# Substitutions in an antibody Fv against a DsrE family protein

The target was a DsrE family protein from Nitrospira sp. KM1, possibly one domain of it.

Target sequence: MSKKIAVVITEDPTKSHRPVEALRIALGLCAGDHDTSVVLLGKSSVLVGEDIDDVVDVDILEKCRPSLARLGVPFFVESGSETLRLQNRFLVTGKDPLEIRTFLASVDQAIIFS

Starting Fv, with heavy (HC) and light (LC) chains each numbered sequentially: VH: QVQLVQSGAEVKKPGSSVKVSCKASGGSVKHLAISWVRQAPGQGLEWMGSIIIRFGSTNYAQKFQGRVTITADESTSTAYMELSSLRSEDTAVYYCARLFGQYLDHWGQGTLVTVSS VL: DIQMTQSPSSVSASVGDRVTITCRASQGIGKFLNWYQQKPGKAPKLLIYAADELESGVPSRFSGSGSGTDFTLTISSLQPEDFATYYCQQSYGGITFGQGTKVEIK

Predicted starting complex, target first:
Amino acid sequence: MSKKIAVVITEDPTKSHRPVEALRIALGLCAGDHDTSVVLLGKSSVLVGEDIDDVVDVDILEKCRPSLARLGVPFFVESGSETLRLQNRFLVTGKDPLEIRTFLASVDQAIIFS
Amino acid sequence: QVQLVQSGAEVKKPGSSVKVSCKASGGSVKHLAISWVRQAPGQGLEWMGSIIIRFGSTNYAQKFQGRVTITADESTSTAYMELSSLRSEDTAVYYCARLFGQYLDHWGQGTLVTVSS
Amino acid sequence: DIQMTQSPSSVSASVGDRVTITCRASQGIGKFLNWYQQKPGKAPKLLIYAADELESGVPSRFSGSGSGTDFTLTISSLQPEDFATYYCQQSYGGITFGQGTKVEIK
């Protein structure tokens, strides 16, 4: 039975390896037949952006991104972050703080990487 | 390959509401996102809003905020668009389309909604 | 809102002609620009995404270019089945379409 899972990423991907690790885990959860979404808080929206040269473990990120896009994984970002240089192939929706809280309460599990 | 089939044409009076359905089948429906786009006769395309069916997450164009409600039935992979307080200028063909990333790669056949007295 | 302005509004052309349609955004949108073809009585069909990426199954005579505010759709050698209306669409901030460009037989 598939579960609705939200992977929440809060750290700056240019300063920690954990954001890229979280995306790899989200991909694994999606491949494992779970309905997986990703919530990108703070500076973590760079993970779906055009400018990733400074991301820690960028080589791993580049391997994960095509599959995340092809699988249609939903990304939720803070309102205003959608003005960043984000890639067209990602399904990205802006949400305010209340909407994010409501969304996280609606899933079966929220896994927070902070 | 996903297919989108919409409900049939409707004739409505001003002040009423209309609810159009869009059923997805085939392809992967796991992370299915559906957008609604309308086209008045002889006019261009106008995006109304989107829903991610499995999560119920919606996003609306500001012009339609408050008049449009987009919902989904996860079990049937069906999205619905309800437009309220209809006026004659709401006469249009209403399309559903799969939103993949930020582009609309598969479209339903369209539903003509006519609003007349 | 980001406005998309297409030109020309219509063009008359013959089979074999090279046709160029432009689309201008009211602000920079990177490559968040898509092109659609619509024939009378039919739903739109995606041709090009990300300004210059050809959708699967779309003939190679279609090409897109541009970044920032100015974008171009080119049909290198017009075929009978290409007489249609063409729309650009931005996805940088929300979704908005250009007003359309009708390509008609001369």

All structures and effects described here came from computational prediction, and none was measured.

## 1. HC Arg54Lys/Leu99Tyr/Tyr103His

The verdict on this mutant was that it was predicted to bind far worse than the starting design, which remained the baseline. HC Arg54 in CDR-H2 had formed a salt bridge with target Asp35. In CDR-H3, HC Leu99 had rested against target Leu91, while HC Tyr103 had grazed target Asn88. The mutant could not be placed reliably, so the contacts did not reveal which substitution was responsible.

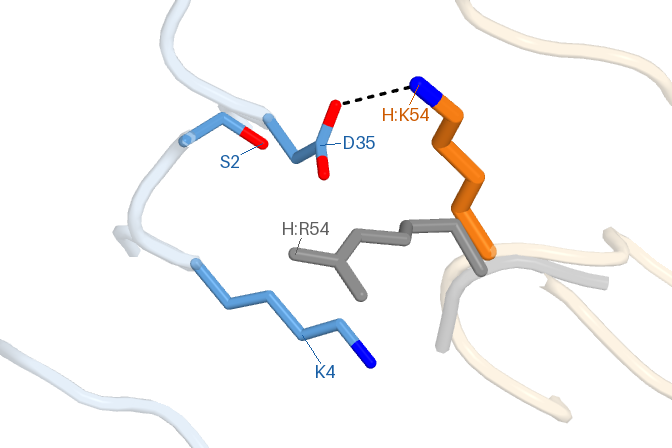
HC Arg54Lys near target Ser2, Lys4 and Asp35, with the old side chain gray, the new one orange and target residues blue. Here and below, any dashes link polar atoms that lie close in one sampled model; a bond that most other predictions lack is treated as absent in the text.

## 2. HC Lys30Arg and LC Phe32Asn

The outcome of this pair was a large gain in predicted binding, and it became the baseline. In CDR-H1, HC Arg30 kept the lysine's salt bridge to target Asp33 and also lay against that residue, though a hydrogen bond to the target's His34 backbone disappeared. In CDR-L1, LC Phe32 had covered target Leu86, Gln87 and Asn88, whereas the asparagine hydrogen-bonded to the Leu86 backbone. A small amide may have suited this partly polar loop, but neither substitution was tested alone.

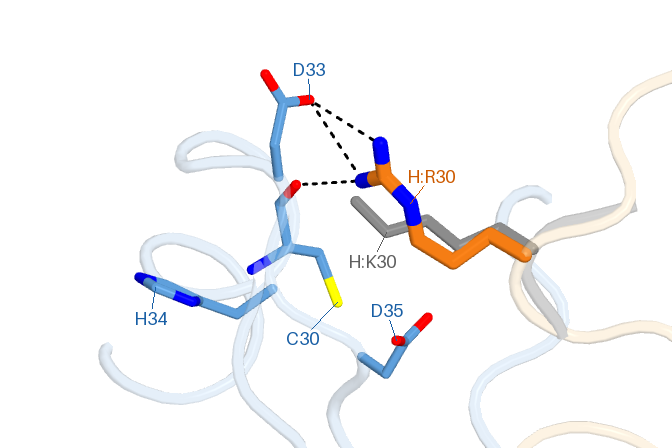
HC Lys30Arg beside target Cys30, Asp33, His34 and Asp35.

## 3. HC Ser57Ala/Asn59Thr and LC Ala50Lys

With these substitutions in place, the binder was expected to bind far worse, and the baseline stood. In CDR-H2, HC Ser57 had touched target Phe76 and hydrogen-bonded to target Lys95, while HC Asn59 had met target Thr93. LC Ala50 in CDR-L2 had sat against target Asn88, bonding to it through its backbone. A long lysine may have been hard to fit there, but no dependable complex emerged to show this.

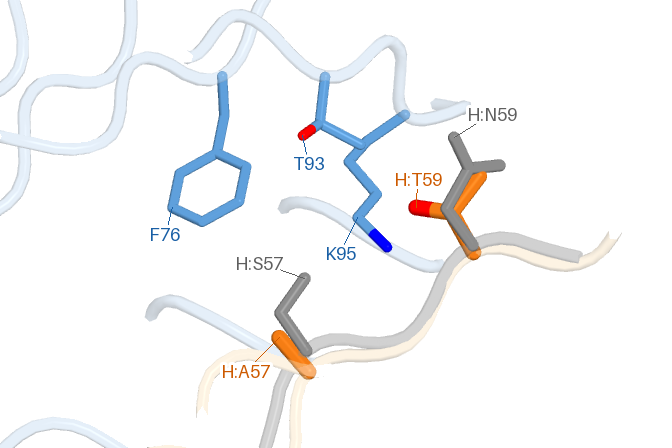
HC Ser57Ala/Asn59Thr laid onto the earlier design's pose, with target Phe76, Thr93 and Lys95.

## 4. HC Phe55Tyr

For this mutant, the prediction was much weaker binding, so it was dropped. HC Phe55 in CDR-H2 had nestled among target Asp35, Thr36, Ser37, Pro74, Phe103 and Val107. Tyrosine reached target Lys4 but lost Asp35, Thr36 and Val107. The salt bridge from framework HC Glu74 to target Lys4 also vanished, as did the backbone hydrogen bond from HC Thr58 to target Lys95. The pocket apparently could not take an extra hydroxyl without shifting the ring and its neighbours.

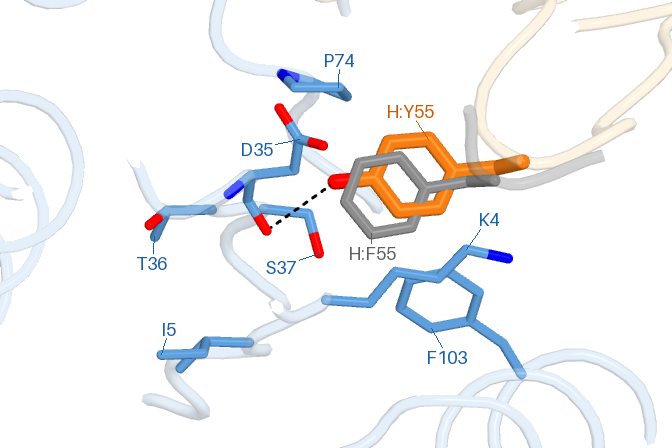
HC Phe55Tyr among target Lys4, Asp35, Thr36, Ser37, Pro74 and Phe103.

## 5. HC Ser57His

The result of HC Ser57His was a large loss of predicted binding, leaving the baseline unchanged. Histidine kept the contact with target Phe76 and added target Phe103, but gave up the hydrogen bond to target Lys95. Nearby, HC Phe55 lost touch with target Thr36. A ring at this position probably crowded the neighbouring pocket.

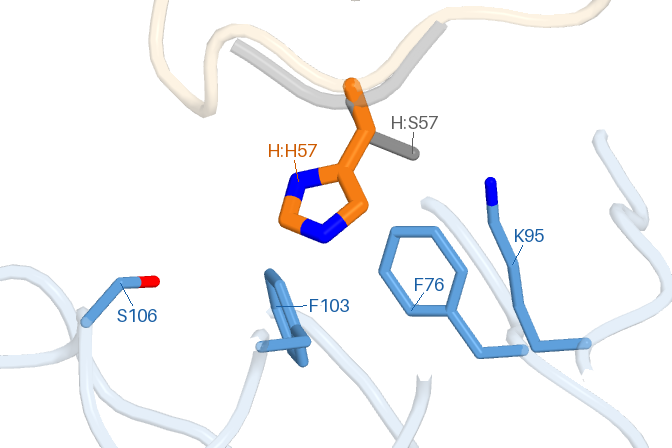
HC Ser57His near target Phe76, Lys95, Phe103 and Ser106.

## 6. HC Phe100Ile/Gln102Tyr and LC Gly30Ala

Carrying these substitutions, the binder was modelled as binding far worse, and none was kept. In CDR-H3, HC Phe100 had lain against target Arg70, a pairing that can favor an aromatic ring. HC Gln102 had hydrogen-bonded to the target backbone at Asn88 and Phe90. LC Gly30 had made no consistent contact. The HC substitutions were therefore the likelier culprits, although the mutant's position was too uncertain to tell.

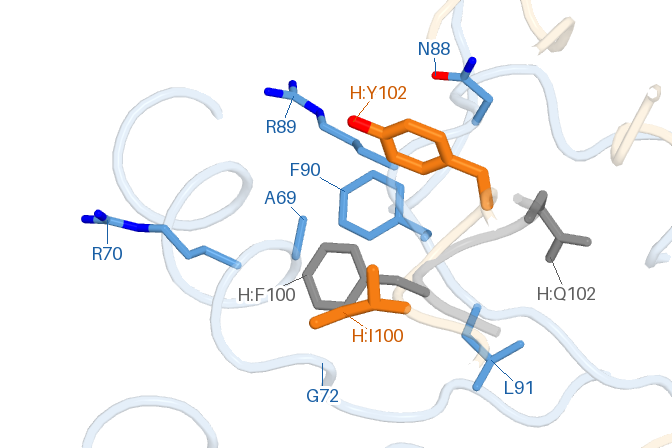
HC Gln102Tyr and HC Phe100Ile with target Ala69, Arg70, Asn88, Phe90 and Leu91.

## 7. LC Gly93Lys

Here the story was that the mutant was predicted to bind about as well as the baseline, which was retained. LC Gly93 in CDR-L3 had no lasting contact with the target, and the lysine only brushed target Glu82. Opposite charges were close but formed no salt bridge, which may explain the lack of effect.

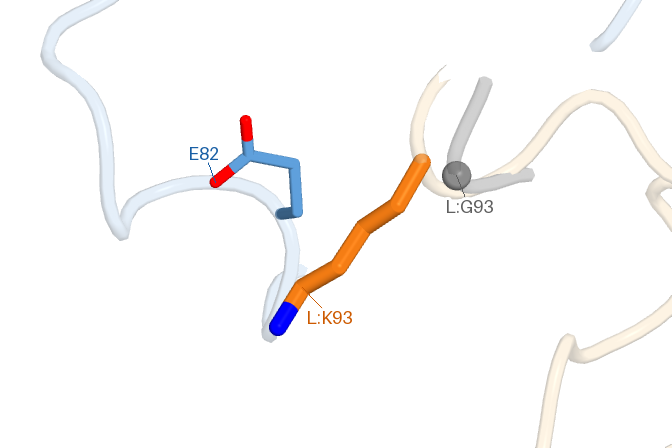
LC Gly93Lys beside target Glu82.

## 8. HC Gln102Arg and LC Gly30Tyr/Gly93Lys

The outcome of this combination was a gain in predicted binding, and all of it entered the baseline. HC Arg102 preserved the backbone pairing with target Asn88 and exchanged a hydrogen bond to the target's Phe90 backbone for one to the Glu82 backbone. LC Tyr30 in CDR-L1 settled against target Arg85, where glycine had offered nothing. LC Lys93 only skimmed target Glu82 and Thr83. Since it had been neutral alone, the gain probably came from the arginine, the tyrosine or both.

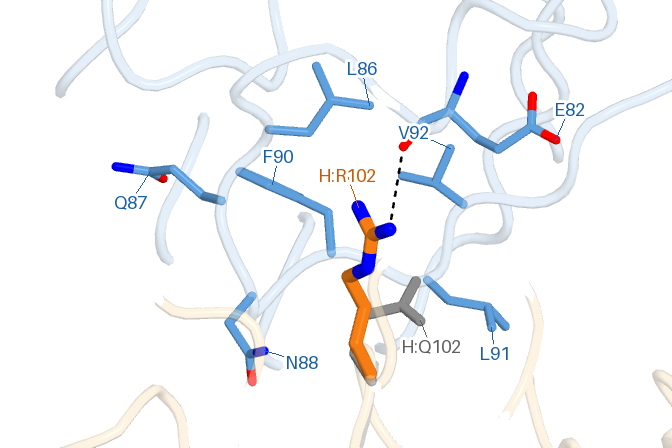
HC Gln102Arg with target Glu82, Leu86, Gln87, Asn88, Phe90 and Val92.

## 9. HC Ser57Phe

With HC Ser57Phe in place, predicted binding fell sharply, and serine was kept. The ring leaned on target Lys95, replacing serine's hydrogen bond to it and losing target Phe76. HC Phe55 parted from target Val107, and the HC Thr58 backbone lost its bond to target Lys95. As with histidine, bulk here seemed to unsettle the rest of CDR-H2.

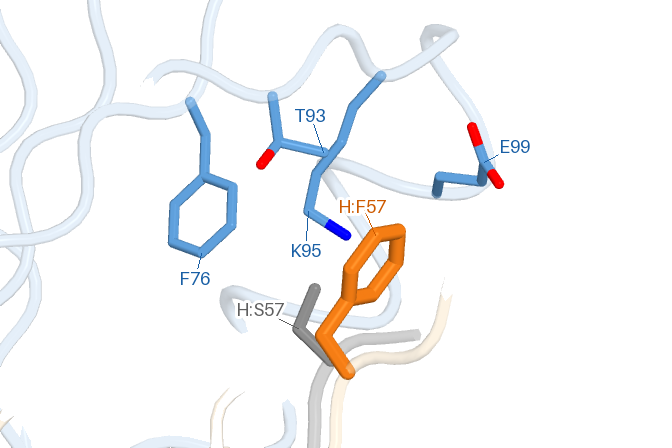
HC Ser57Phe near target Phe76, Thr93, Lys95 and Glu99.

## 10. HC Gly101Thr

This mutant came out as a much weaker binder in the prediction and was set aside. HC Gly101 in CDR-H3 had run lightly along the target loop from Asn88 to Leu91. With threonine, no trustworthy arrangement was found. Glycine may have been needed because the gap left no room for a side chain, or because CDR-H3 required its backbone flexibility.

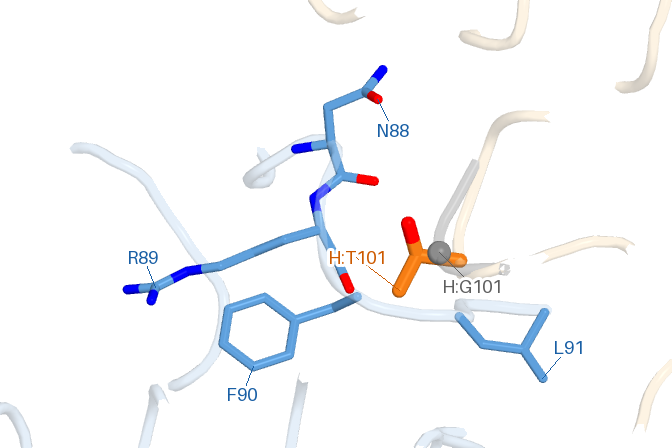
HC Gly101Thr laid onto the earlier design's pose, with target Asn88, Arg89, Phe90 and Leu91.

## 11. HC Gly101Glu/Arg102Tyr and LC Ser91Asn

The effect of this set was a large loss of predicted binding, so the baseline held. HC Gly101, HC Arg102 and LC Ser91 in CDR-L3 had all bordered target Asn88, with the arginine also bonding to the target's Glu82 backbone. The mutant had no convincing placement. The result echoed the earlier mutants that replaced HC Gly101 or put tyrosine at HC position 102, but the causes could not be separated.

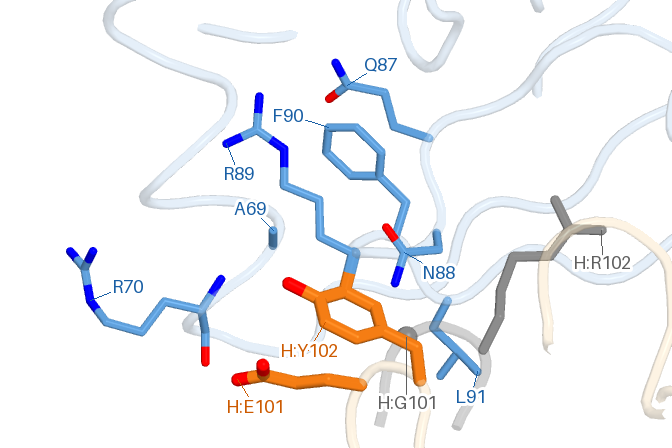
HC Arg102Tyr and HC Gly101Glu with target Arg70, Gln87, Asn88, Arg89, Phe90 and Leu91.

## 12. LC Asn34Arg

Given this substitution, the binder was expected to bind far worse, and it was not retained. LC Asn34 in CDR-L1 had only just reached target Asn88. Arginine hydrogen-bonded to that residue, but LC Asn32 lost its own hydrogen bond to it and LC Ala50 no longer nestled against it. The long side chain seemed to displace partners that already fitted well.

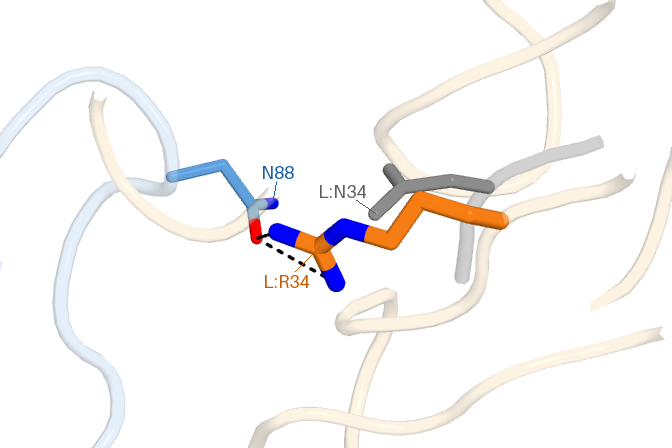
LC Asn34Arg beside target Asn88.

## 13. LC Tyr30Lys/Ser91Asn

For this pair, the prediction was far weaker binding, and the baseline stayed. LC Lys30 remained against target Arg85 and gained a salt bridge to target Glu50. LC Asn91 touched target Asn88 as faintly as serine had, while LC Asn32 lost its hydrogen bond to that residue. Either that loss or the removal of the aromatic ring could have outweighed the salt bridge.

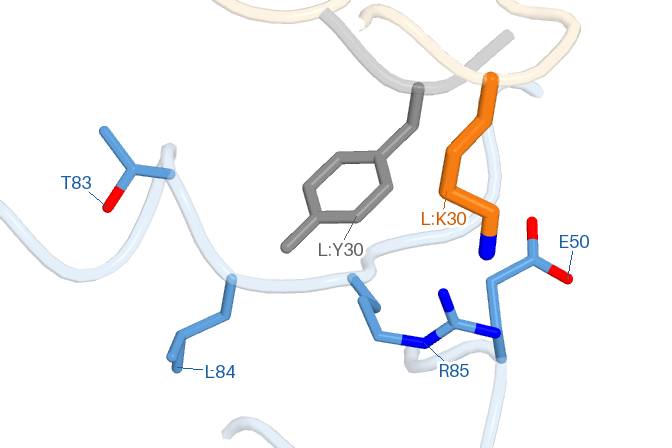
LC Tyr30Lys near target Glu50, Thr83, Leu84 and Arg85.

## 14. HC Phe55Tyr

The outcome of HC Phe55Tyr on the current baseline was a large predicted loss, and phenylalanine stayed. This time tyrosine hydrogen-bonded to the target's Asp35 backbone, yet it still lost target Thr36 and Val107. As before, HC Arg54 ended up near the similarly charged target Lys4. The new hydrogen bond apparently did not repay the poorer fit.

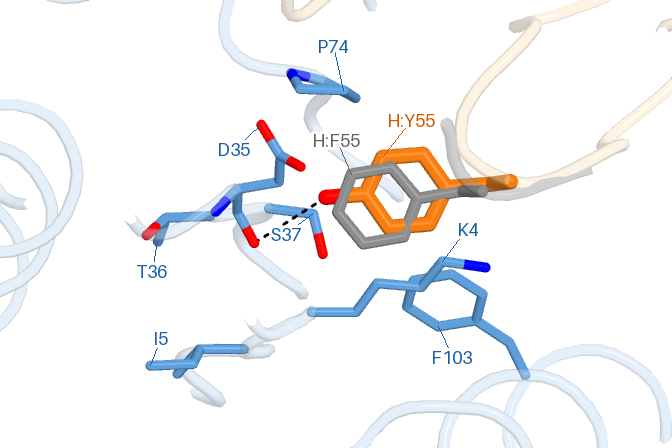
HC Phe55Tyr with target Lys4, Ile5, Asp35, Thr36, Ser37 and Phe103.

## 15. HC Arg30Lys/Phe55Tyr/Arg102Lys

With these substitutions in place, modelled binding was far worse, and all were discarded. HC Lys30 kept the salt bridge to target Asp33 but lacked the arginine's wider reach to target His34 and Asp35. HC Lys102 held target Asn88 but lost the bond to the target's Glu82 backbone. HC Tyr55 shifted as before. Because that substitution alone had caused a large predicted loss, the cost of the lysines remained unknown.

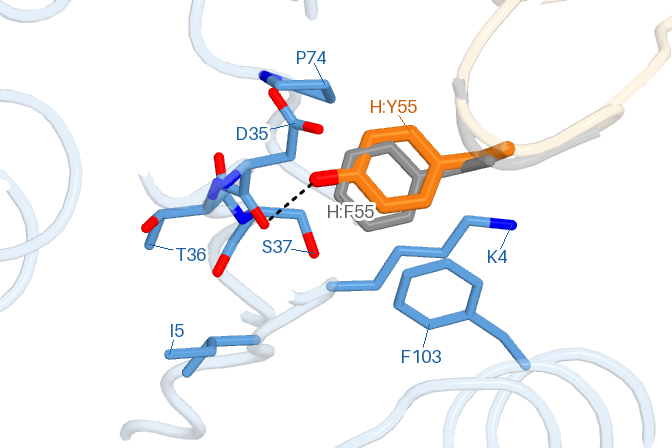
HC Phe55Tyr with target Lys4, Asp35, Thr36, Ser37, Pro74 and Phe103.

## 16. LC Tyr30Arg

The verdict on LC Tyr30Arg was far weaker predicted binding, so tyrosine remained. Arginine formed a salt bridge with target Glu50 and a hydrogen bond to the target's Leu84 backbone, but it also pressed a positive charge against target Arg85. Together with the lysine mutant, this suggested that a neutral ring suited Arg85 better than a cation did, even with an acid nearby.

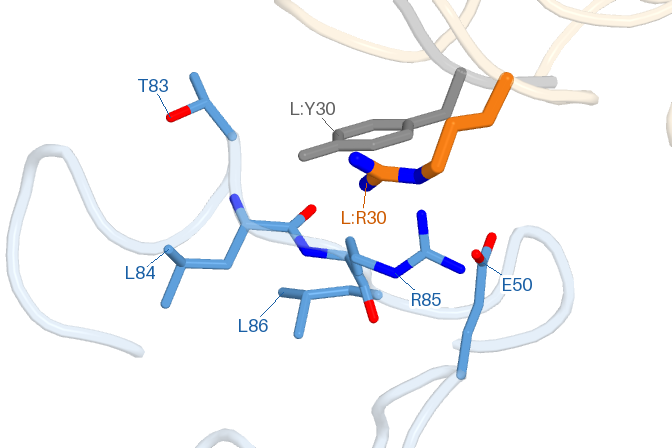
LC Tyr30Arg among target Glu50, Thr83, Leu84, Arg85 and Leu86.

## 17. LC Tyr92Ala

The result of LC Tyr92Ala was a gain in predicted binding, and it became the baseline. LC Tyr92 in CDR-L3 had rested on target Thr83 and hydrogen-bonded to its backbone, whereas alanine merely grazed target Glu82 and Thr83. HC Ser57 also lost its hydrogen bond to target Lys95. In exchange, LC Tyr30 now lay against and hydrogen-bonded to target Glu50, and HC Phe55 reached target Lys4. Removing one ring may have let LC Tyr30 settle more favorably.

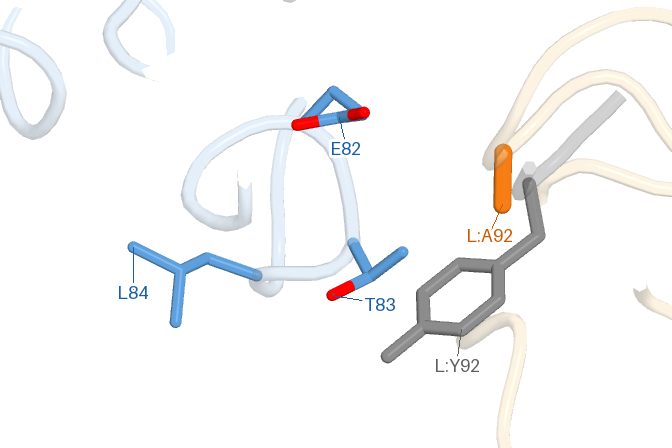
LC Tyr92Ala near target Glu82, Thr83 and Leu84.

## The resulting design

Mutant 17 was the best overall, with a confidently modelled interface and far better predicted binding than the start. It carried HC Lys30Arg/Gln102Arg and LC Gly30Tyr/Phe32Asn/Tyr92Ala/Gly93Lys.

Final sequence: VH: QVQLVQSGAEVKKPGSSVKVSCKASGGSVRHLAISWVRQAPGQGLEWMGSIIIRFGSTNYAQKFQGRVTITADESTSTAYMELSSLRSEDTAVYYCARLFGRYLDHWGQGTLVTVSS VL: DIQMTQSPSSVSASVGDRVTITCRASQGIYKNLNWYQQKPGKAPKLLIYAADELESGVPSRFSGSGSGTDFTLTISSLQPEDFATYYCQQSAKGITFGQGTKVEIK

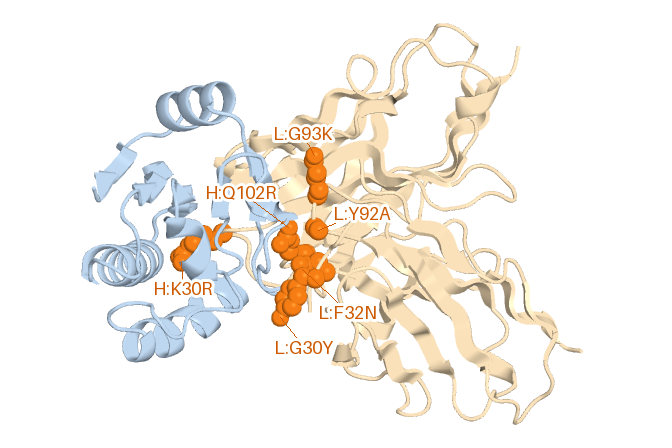
The whole final complex, with the target pale blue, the binder pale orange and side chains that differ from the start as orange spheres.

## What the target wants from a binder

On the HC side, the predictions favored phenylalanine at position 55, in the pocket lined by target Pro74, Phe103 and Val107, and a small serine at position 57. HC Arg30 and Arg54 supplied positive charges for target Asp33 and Asp35. HC His31, Ile52, Leu99 and Phe100 covered target Arg70 through Pro74, Phe76 and Leu91, though none was varied alone.

Around target Asn88, the favored arrangement was glycine at HC 101, arginine at HC 102 and compact residues at LC 32, 34 and 50. A neutral aromatic at LC 30 suited target Arg85 and Glu50, with a small residue at LC 92. Several of these preferences came only from combined substitutions.

The predictions argued against a hydroxyl on the HC 55 ring, rings at HC 57, a side chain at HC 101, arginine at LC 34 and positive charge at LC 30. New hydrogen bonds and salt bridges repeatedly failed to help when they disturbed a close fit or brought like charges together.